A binder for this site has to cover a surface of mixed chemistry. Leucine and aromatic side chains lie beside glycines that leave the helical backbone exposed, and polar and charged groups border them. The problem is to bury the nonpolar surface without stranding polar groups away from water. The target is a UPF0149 family protein from Gammaproteobacteria, possibly a single domain of it, and the binder is a 92-residue minibinder.

Target sequence: MSAIDDERLPEYFDLQAALRRCGVAQGPAEVQGFALGLQCGQVSEPRRVWREELYSDLDPADVLAEECRRALDRVFDAAFQDTSDTPFELTLLLPRDIEVNSVRLGALRDWCQGFLYGFGLGGERLRHGLSAQTQELLHDITEFTRVDTENVDNSEQDQASLIEVEEYLREAVLLIRDDTQLERGGDEPK

Starting binder sequence: SDDDEAALARLEKYIDAMNNIASMLISSDGDEEMARILAKLREYRSKGLFKEMLAFLAEAIEIDNDDEQFQRFKSVMEALYDFLKEWLENNQ

Here is the predicted structure of the unmutated complex.
């Protein structure tokens, strides 16, 4: 049992505010996508990569920078949670309880961009082990980065569609994660 | 400016991510055409030749190839084309 389970993920708008105060350009959804992409892509030295991409140039003596680093590391720790005794738990870090669909869709797009970036850092060592299902899921995530966020209304029908996309992305992460950890990889030779 | 530097960095990160994803879609038996396209995209990226990259992508996405692997590769090229086109329109 982790001593910090009740602090696993910061709230979306709390993290957004922390990132803005310390000058990190990425938003919360992109940051979580990046963490999950690093995990799914089995990137070498993922915490070093995380620090270099997000906060290595922030002033170590700045209280706001320290708050930001702690919040970011909670996102990383959730993506790299220990699953030896528990199932992998995943809740996407997206804005909730808002009725502005363009903001929600923008966050989903940003999440997908972050995921592809983190996953892409896995490099060529993964290309021969990816299942056809994983390739199809990556194709779909790529297509979600192409969504138009500017002419979206706030209908209840569109809000339901955004929930369906969120559920799809959550399941996609679980499936990709299982494939790249080789527990359910194909019969690919080594 | 700081805004221009941030916009350039975001473009560069997106191109790098999409090129890496495209690289992951090329099998070990590799289609030489997809490998050549990817090599050209990486060359344009390294030289900062983004208008040339956009023109090259416009031609590459018109290649008539029904292979499933090529279609997935094409999806990545199309996403890159859309992003690069919008970036160039907004940062000229």
């Amino acid at each position: 049992m982790s001593a910090i389970d009740d602090e696993r993920l910061p709230e979306y708008f709390d993290l957004q505010a922390a990132l803005r105060r310390c000058g990190v350009a990425q938003g919360p959804a992109e940051v979580q996508g990046f963490a999950l992409g690093l995990q799914c892509g089995q990137v070498s030295e993922p915490r070093r990569v995380w620090r270099e991409e997000l906060y290595s140039d922030l002033d170590p003596a700045d209280v706001l920078a320290e708050e930001c680093r702690r919040a970011l590391d909670r996102v990383f720790d959730a993506a790299f949670q220990d699953t030896s005794d528990t199932p992998f738990e995943l809740t996407l870090l997206l804005p909730r309880d808002i009725e502005v669909n363009s903001v929600r869709l923008g966050a989903l797009r940003d999440w997908c961009q972050g995921f592809l970036y983190g996953f892409g850092l896995g490099g060529e060592r993964l290309r021969h082990g990816l299942s056809a299902q994983t390739q199809e899921l990556l194709h779909d995530i790529t297509e979600f980065t192409r969504v138009d966020t500017e002419n979206v209304d706030n209908s209840e029908q569109d809000q339901a569609s955004l929930i369906e996309v969120e559920e799809y992305l959550r399941e996609a992460v679980l499936l990709i994660r299982d494939d790249t950890q080789l527990e359910r990889g194909g019969d690919e030779p080594k | 400016s700081d805004d221009d530097e941030a916009a350039l960095a975001r473009l560069e990160k997106y191109i790098d991510a999409m090129n890496n994803i495209a690289s992951m879609l090329i099998s070990s038996d590799g289609d030489e055409e997809m490998a050549r396209i990817l090599a050209k995209l990486r060359e344009y990226r390294s030289k900062g030749l983004f208008k040339e990259m956009l023109a090259f992508l416009a031609e590459a996405i018109e290649i008539d190839n029904d292979d499933e692997q090529f279609q997935r590769f094409k999806s990545v090229m199309e996403a890159l084309y859309d992003f690069l086109k919008e970036w160039l329109e907004n940062n000229q």

All structures and binding effects described here come from computational prediction, and none is an experimental observation.

In the starting design, binder helix 1 runs across target L116, Y117, F119 and G120, while helix 4 faces target Q135, H139, E143 and R146. Substitutions are always in the binder. Each mutant is built from and compared with the current lead, which is initially the starting design.

## Mutant 1: R72P

R72P is predicted to destabilize the complex severely. Binder R72, in helix 4, lies against target Q135 and hydrogen bonds to it, whereas the proline mutant cannot be placed reliably on the target. Proline removes the long polar side chain and lacks the backbone NH used in helical hydrogen bonding, so it may also distort the helix. The starting design remains the lead.

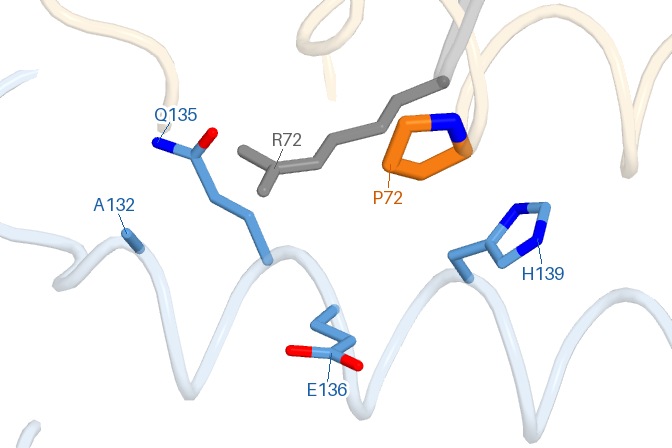
R72P is overlaid on the earlier design's pose near target Q135, E136 and H139, with the old side chain gray, the new one orange and target residues blue. In every panel, a dashed line is a polar contact in that particular model; the discussion ignores those that don't recur across predictions.

## Mutant 2: N20H

With N20H, the modelled interaction gets weaker. Binder N20, in helix 1, rests against target G120 and hydrogen bonds to its backbone. Histidine keeps the contact but loses the bond, probably because its ring cannot present a polar atom where the smaller amide does. N20 is retained.

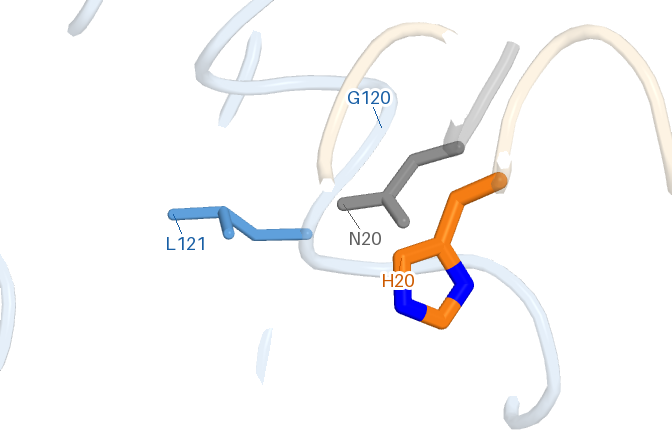
N20H is shown with target G120 and L121.

## Mutant 3: S27M

S27M outperforms the starting design in silico. Neither serine nor methionine at this helix 1 position makes a persistent target contact, so the contacts do not explain the gain. Methionine favors helices more than serine does, which could help hold the binding surface in shape. This mutant becomes the current lead.

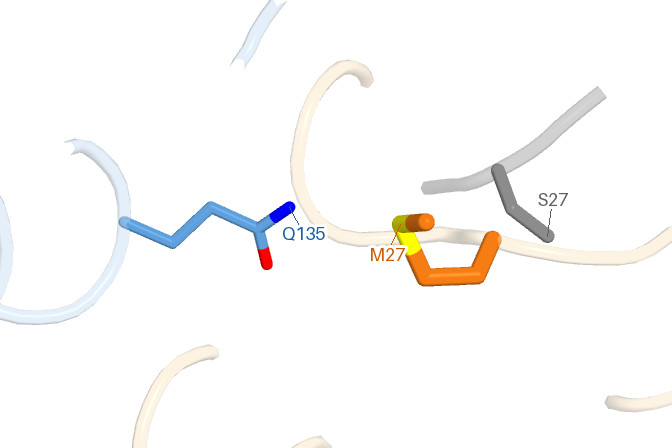
S27M is shown with target Q135.

## Mutant 4: I21F

The modelled interaction becomes much weaker with I21F. Binder I21 sits against target L116 and G120; phenylalanine keeps L116 and reaches L138 but leaves G120. Elsewhere on helix 1, K13 loses target Y117, A17 loses G120, and N20 loses its backbone hydrogen bond. Binder Y14 gains a hydrogen bond and packing with target T145, while binder R10 approaches the similarly charged target R109. The ring appears too bulky to let the helix seat as before, and I21 stays.

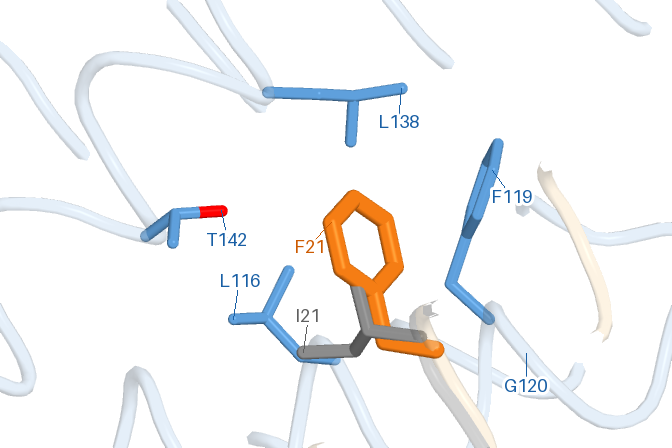
I21F is shown with the old binder overlaid on the new pose, near target L116, F119, G120 and L138.

## Mutant 5: R72I

R72I underperforms the current lead by a wide margin in silico. In the lead, binder R72 extends along target Q135, E136 and H139; with isoleucine, no dependable binding arrangement emerges. Isoleucine is shorter and branches next to the backbone, so it may be unable to cover the same surface. The substitution is dropped.

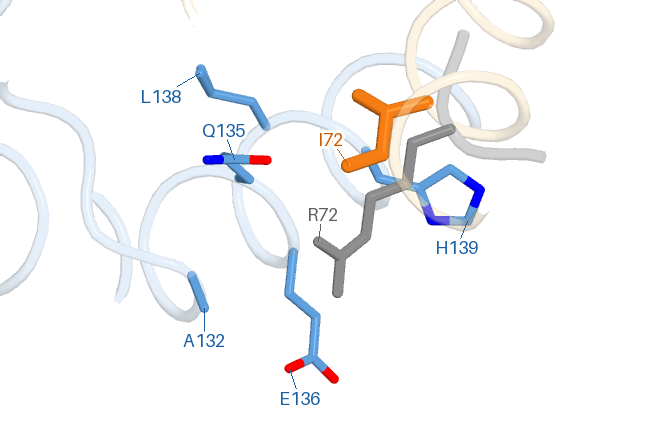
R72I is overlaid on the earlier design's pose near target Q135, E136, L138 and H139.

## Mutant 6: S75I/D82E

Together, S75I/D82E are predicted to destabilize the complex. Binder S75, in helix 4, hydrogen bonds to target H139 and E143, and isoleucine touches both without being able to form those bonds. At position 82, glutamate preserves the salt bridge that aspartate makes with target R146. Binder E78 loses its packing against R146 and also moves away from the like-charged E143. A bulky nonpolar group against polar partners is a plausible cost, but the effects of the substitutions cannot be separated. Neither is kept.

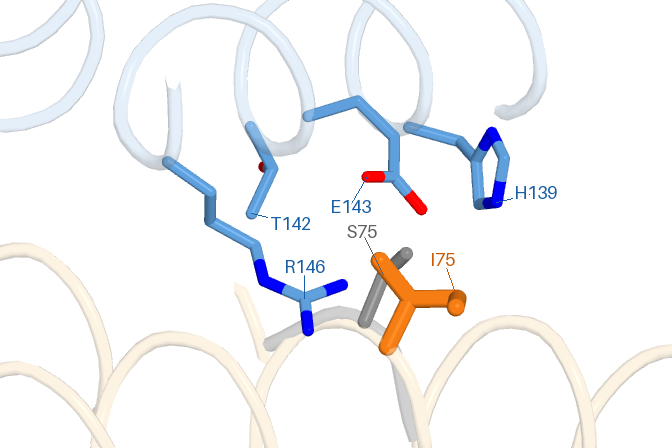
S75I is shown with target H139, T142, E143 and R146.

## Mutant 7: S75Y

S75Y also underperforms in silico. Tyrosine leans against target H139 in place of serine's hydrogen bonds to H139 and E143. Binder E78 again moves away from target E143, but any relief of repulsion is evidently insufficient. The position may have too little room for a large side chain, and the lead is unchanged.

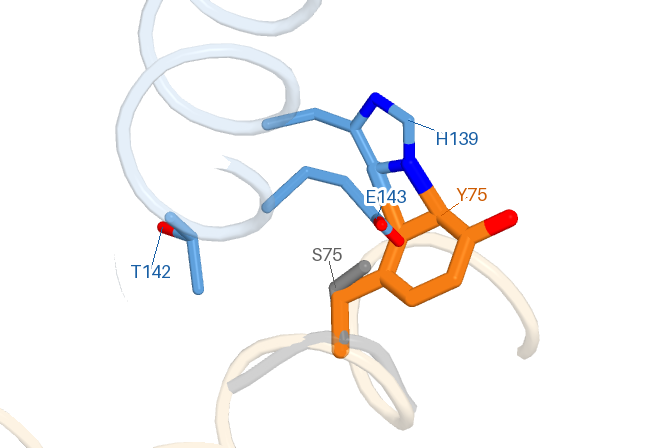
S75Y is shown with target H139, T142 and E143.

## Mutant 8: A17F

A large destabilization of the complex is predicted for A17F. The methyl group of binder A17, in helix 1, fits against target Y117 and G120, while the mutant's placement is uncertain. Glycine lets a neighboring helix approach very closely, and a phenyl ring probably obstructs that approach. A17 is retained.

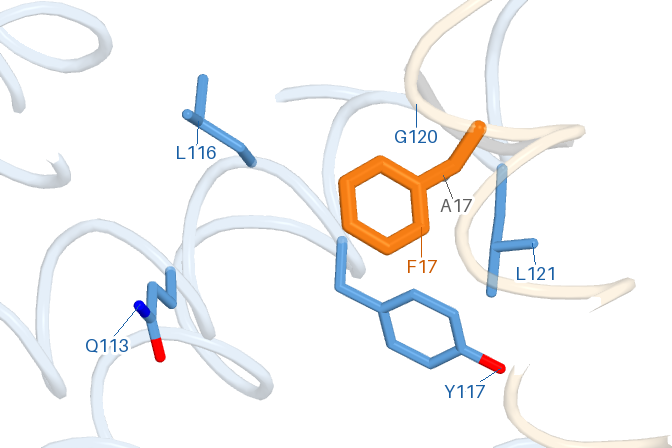
A17F is shown with target L116, Y117, G120 and L121.

## Mutant 9: N20V/I21K

With N20V/I21K, the modelled interaction gets far weaker. In the lead, binder N20 bonds to the backbone of target G120 and contacts G120 and G123, while I21 covers L116 and G120. The mutant has no well-defined bound position. Valine cannot supply the side-chain hydrogen bond, and lysine brings a charge to a nonpolar patch. Either could account for the result, and both are discarded.

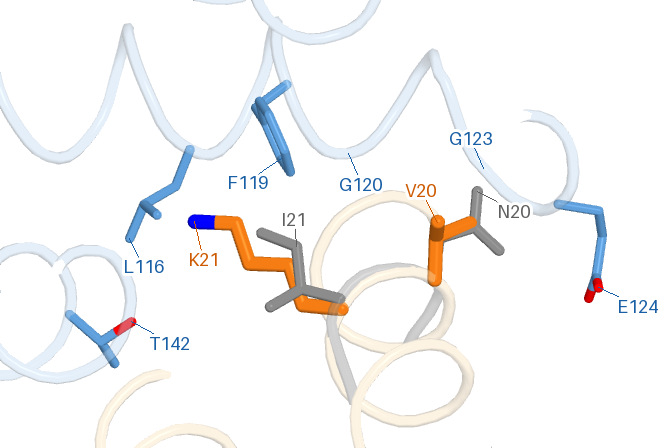
N20V/I21K is overlaid on the earlier design's pose near target L116, F119, G120 and G123.

## Mutant 10: A17H

A17H is predicted to destabilize the complex greatly. Alanine's close fit against target Y117 and G120 gives way to a complex that cannot be modelled reliably. Histidine is more polar than phenylalanine yet fares similarly, which suggests that size is their shared problem. Alanine stays in the lead.

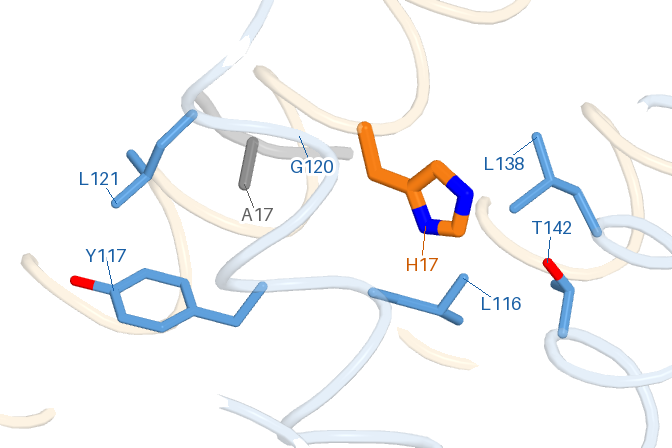
A17H is overlaid on the earlier design's pose near target L116, Y117, G120 and L121.

## Mutant 11: S75G

The modelled interaction weakens with S75G. Glycine gives up serine's hydrogen bonds to target H139 and E143 and only grazes T142, E143 and R146. It leaves almost nothing to fill the space and may loosen helix 4, so removing the side chain altogether is no remedy for crowding. The lead keeps S75.

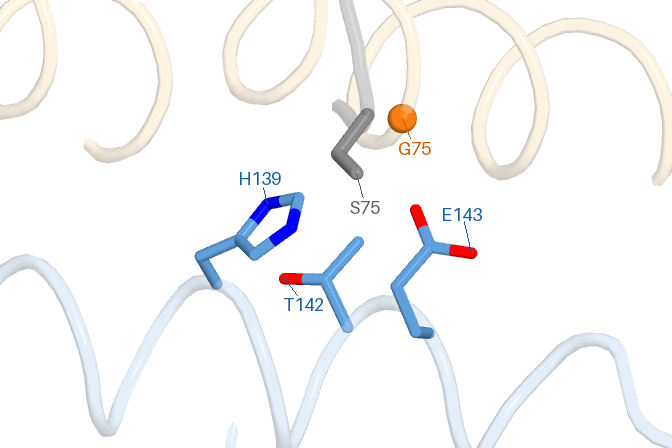
S75G is shown with target H139, T142 and E143.

## Mutant 12: R10D/K13L

In silico, R10D/K13L underperforms the lead heavily. On helix 1, binder R10 forms a salt bridge with target E30, and binder K13 forms one with target E53 while lying against Y117. The mutant yields no trustworthy bound structure. Aspartate would face a like charge and leucine cannot form an ion pair, so lost charge complementarity is a likely cause, though the share of each substitution is unknown. Neither is carried forward.

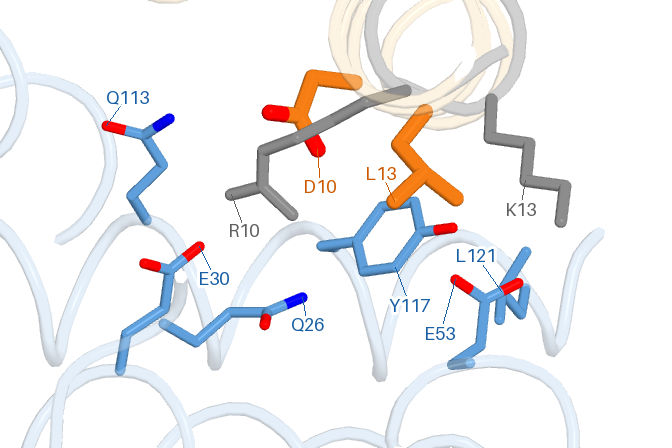
R10D/K13L is overlaid on the earlier design's pose near target E30, E53 and Y117.

## Mutant 13: R72F/S75A

R72F/S75A is predicted to stabilize the complex. Binder R72 contacts target Q135, E136 and H139; phenylalanine keeps Q135 and H139 and exchanges E136 for the nonpolar L138. Alanine at 75 gives up the hydrogen bonds to H139 and E143 and nestles against T142. Binder S28 also gains a hydrogen bond to the backbone of target L130.

The ring may provide reach that proline and isoleucine lack, so positive charge at 72 appears dispensable. Alanine is compact and, unlike glycine, favors a helix. Neither substitution is tested alone, so the credit belongs to the pair, which joins S27M in the current lead.

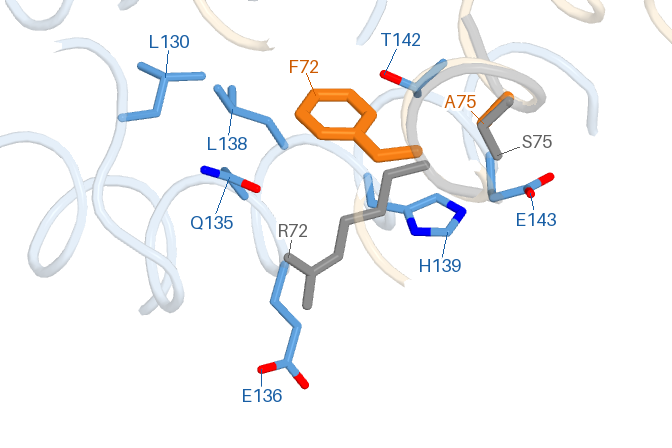
R72F/S75A is shown with target Q135, E136, L138, H139, T142 and E143.

## Mutant 14: K13I

K13I makes the modelled interaction much weaker. Binder K13 pairs its amine with target E53 and rests against Y117, whereas the isoleucine mutant has no reliable docked position. Isoleucine offers nonpolar surface but neither the charge nor the length of lysine. Because R10 is intact here, replacing K13 alone is enough for a large predicted loss. Lysine is retained.

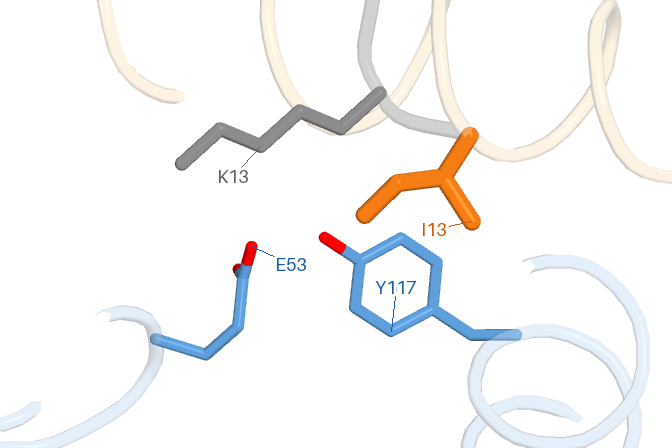
K13I is overlaid on the earlier design's pose near target E53 and Y117.

## Mutant 15: M18Q

M18Q is predicted to destabilize the complex sharply. Binder M18, in helix 1, presses against target L116, but glutamine makes only marginal contact, and binder N20 loses its packing against G120. The two side chains are similar in length, so the likely difficulty is a polar amide facing a leucine. M18 stays.

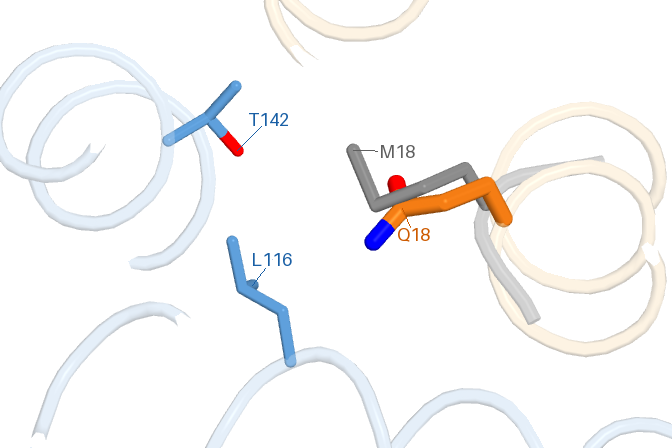
M18Q is shown with target L116 and T142.

## Mutant 16: F83M

With F83M, the modelled interaction gets stronger. Both phenylalanine and methionine at this helix 4 position only brush target Q113, so direct contacts leave the gain unexplained. The more flexible side chain might adjust packing within the binder. The substitution is kept.

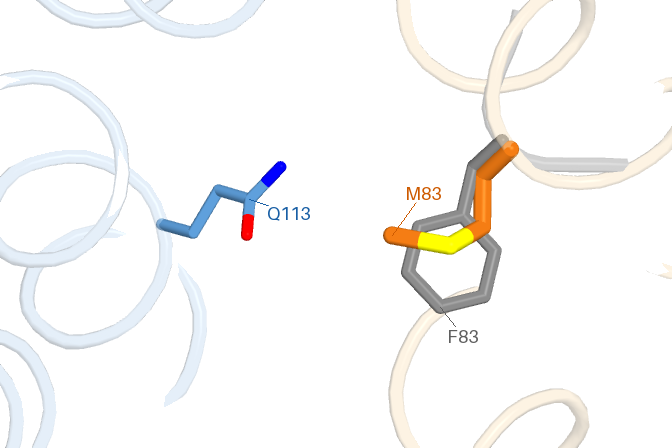
F83M is shown with target Q113.

## The final design and the site's preferences

The best design overall carries S27M/R72F/S75A/F83M. It outperforms the starting design by a large margin in silico, and its interface is predicted with confidence.

Final binder sequence: SDDDEAALARLEKYIDAMNNIASMLIMSDGDEEMARILAKLREYRSKGLFKEMLAFLAEAIEIDNDDEQFQFFKAVMEALYDMLKEWLENNQ

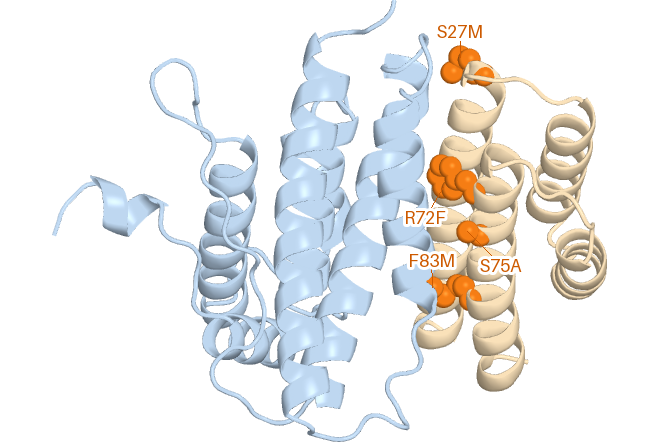
The whole final complex is shown with the target pale blue, the binder pale orange and side chains that differ from the start as orange spheres.

On helix 1, the predictions favor a close fit around target G120. This means a small residue at binder position 17, asparagine at 20 to bond to the target backbone, and nonpolar side chains such as M18 and I21 over target L116. Lysine at 13 supplies both a charge for target E53 and contact with Y117. In the final model, binder M24 also covers target F119, G123, L126 and L130, L25 meets Q135, and S28 bonds to the L130 backbone, although these positions are not varied.

On helix 4, the predictions favor an aromatic ring at 72, against target Q135, L138 and H139, combined with alanine at 75. Binder E78 and D82 provide acidic partners for target R146. Methionine is favored at 27, where it touches target R127 in the final model, and at 83, though the reasons remain uncertain.

The predictions argue against rings at binder positions 17, 20 and 21, a polar amide at 18, and loss of the lysine at 13. They also disfavor proline or isoleucine at 72, and either a bulky side chain or glycine at 75.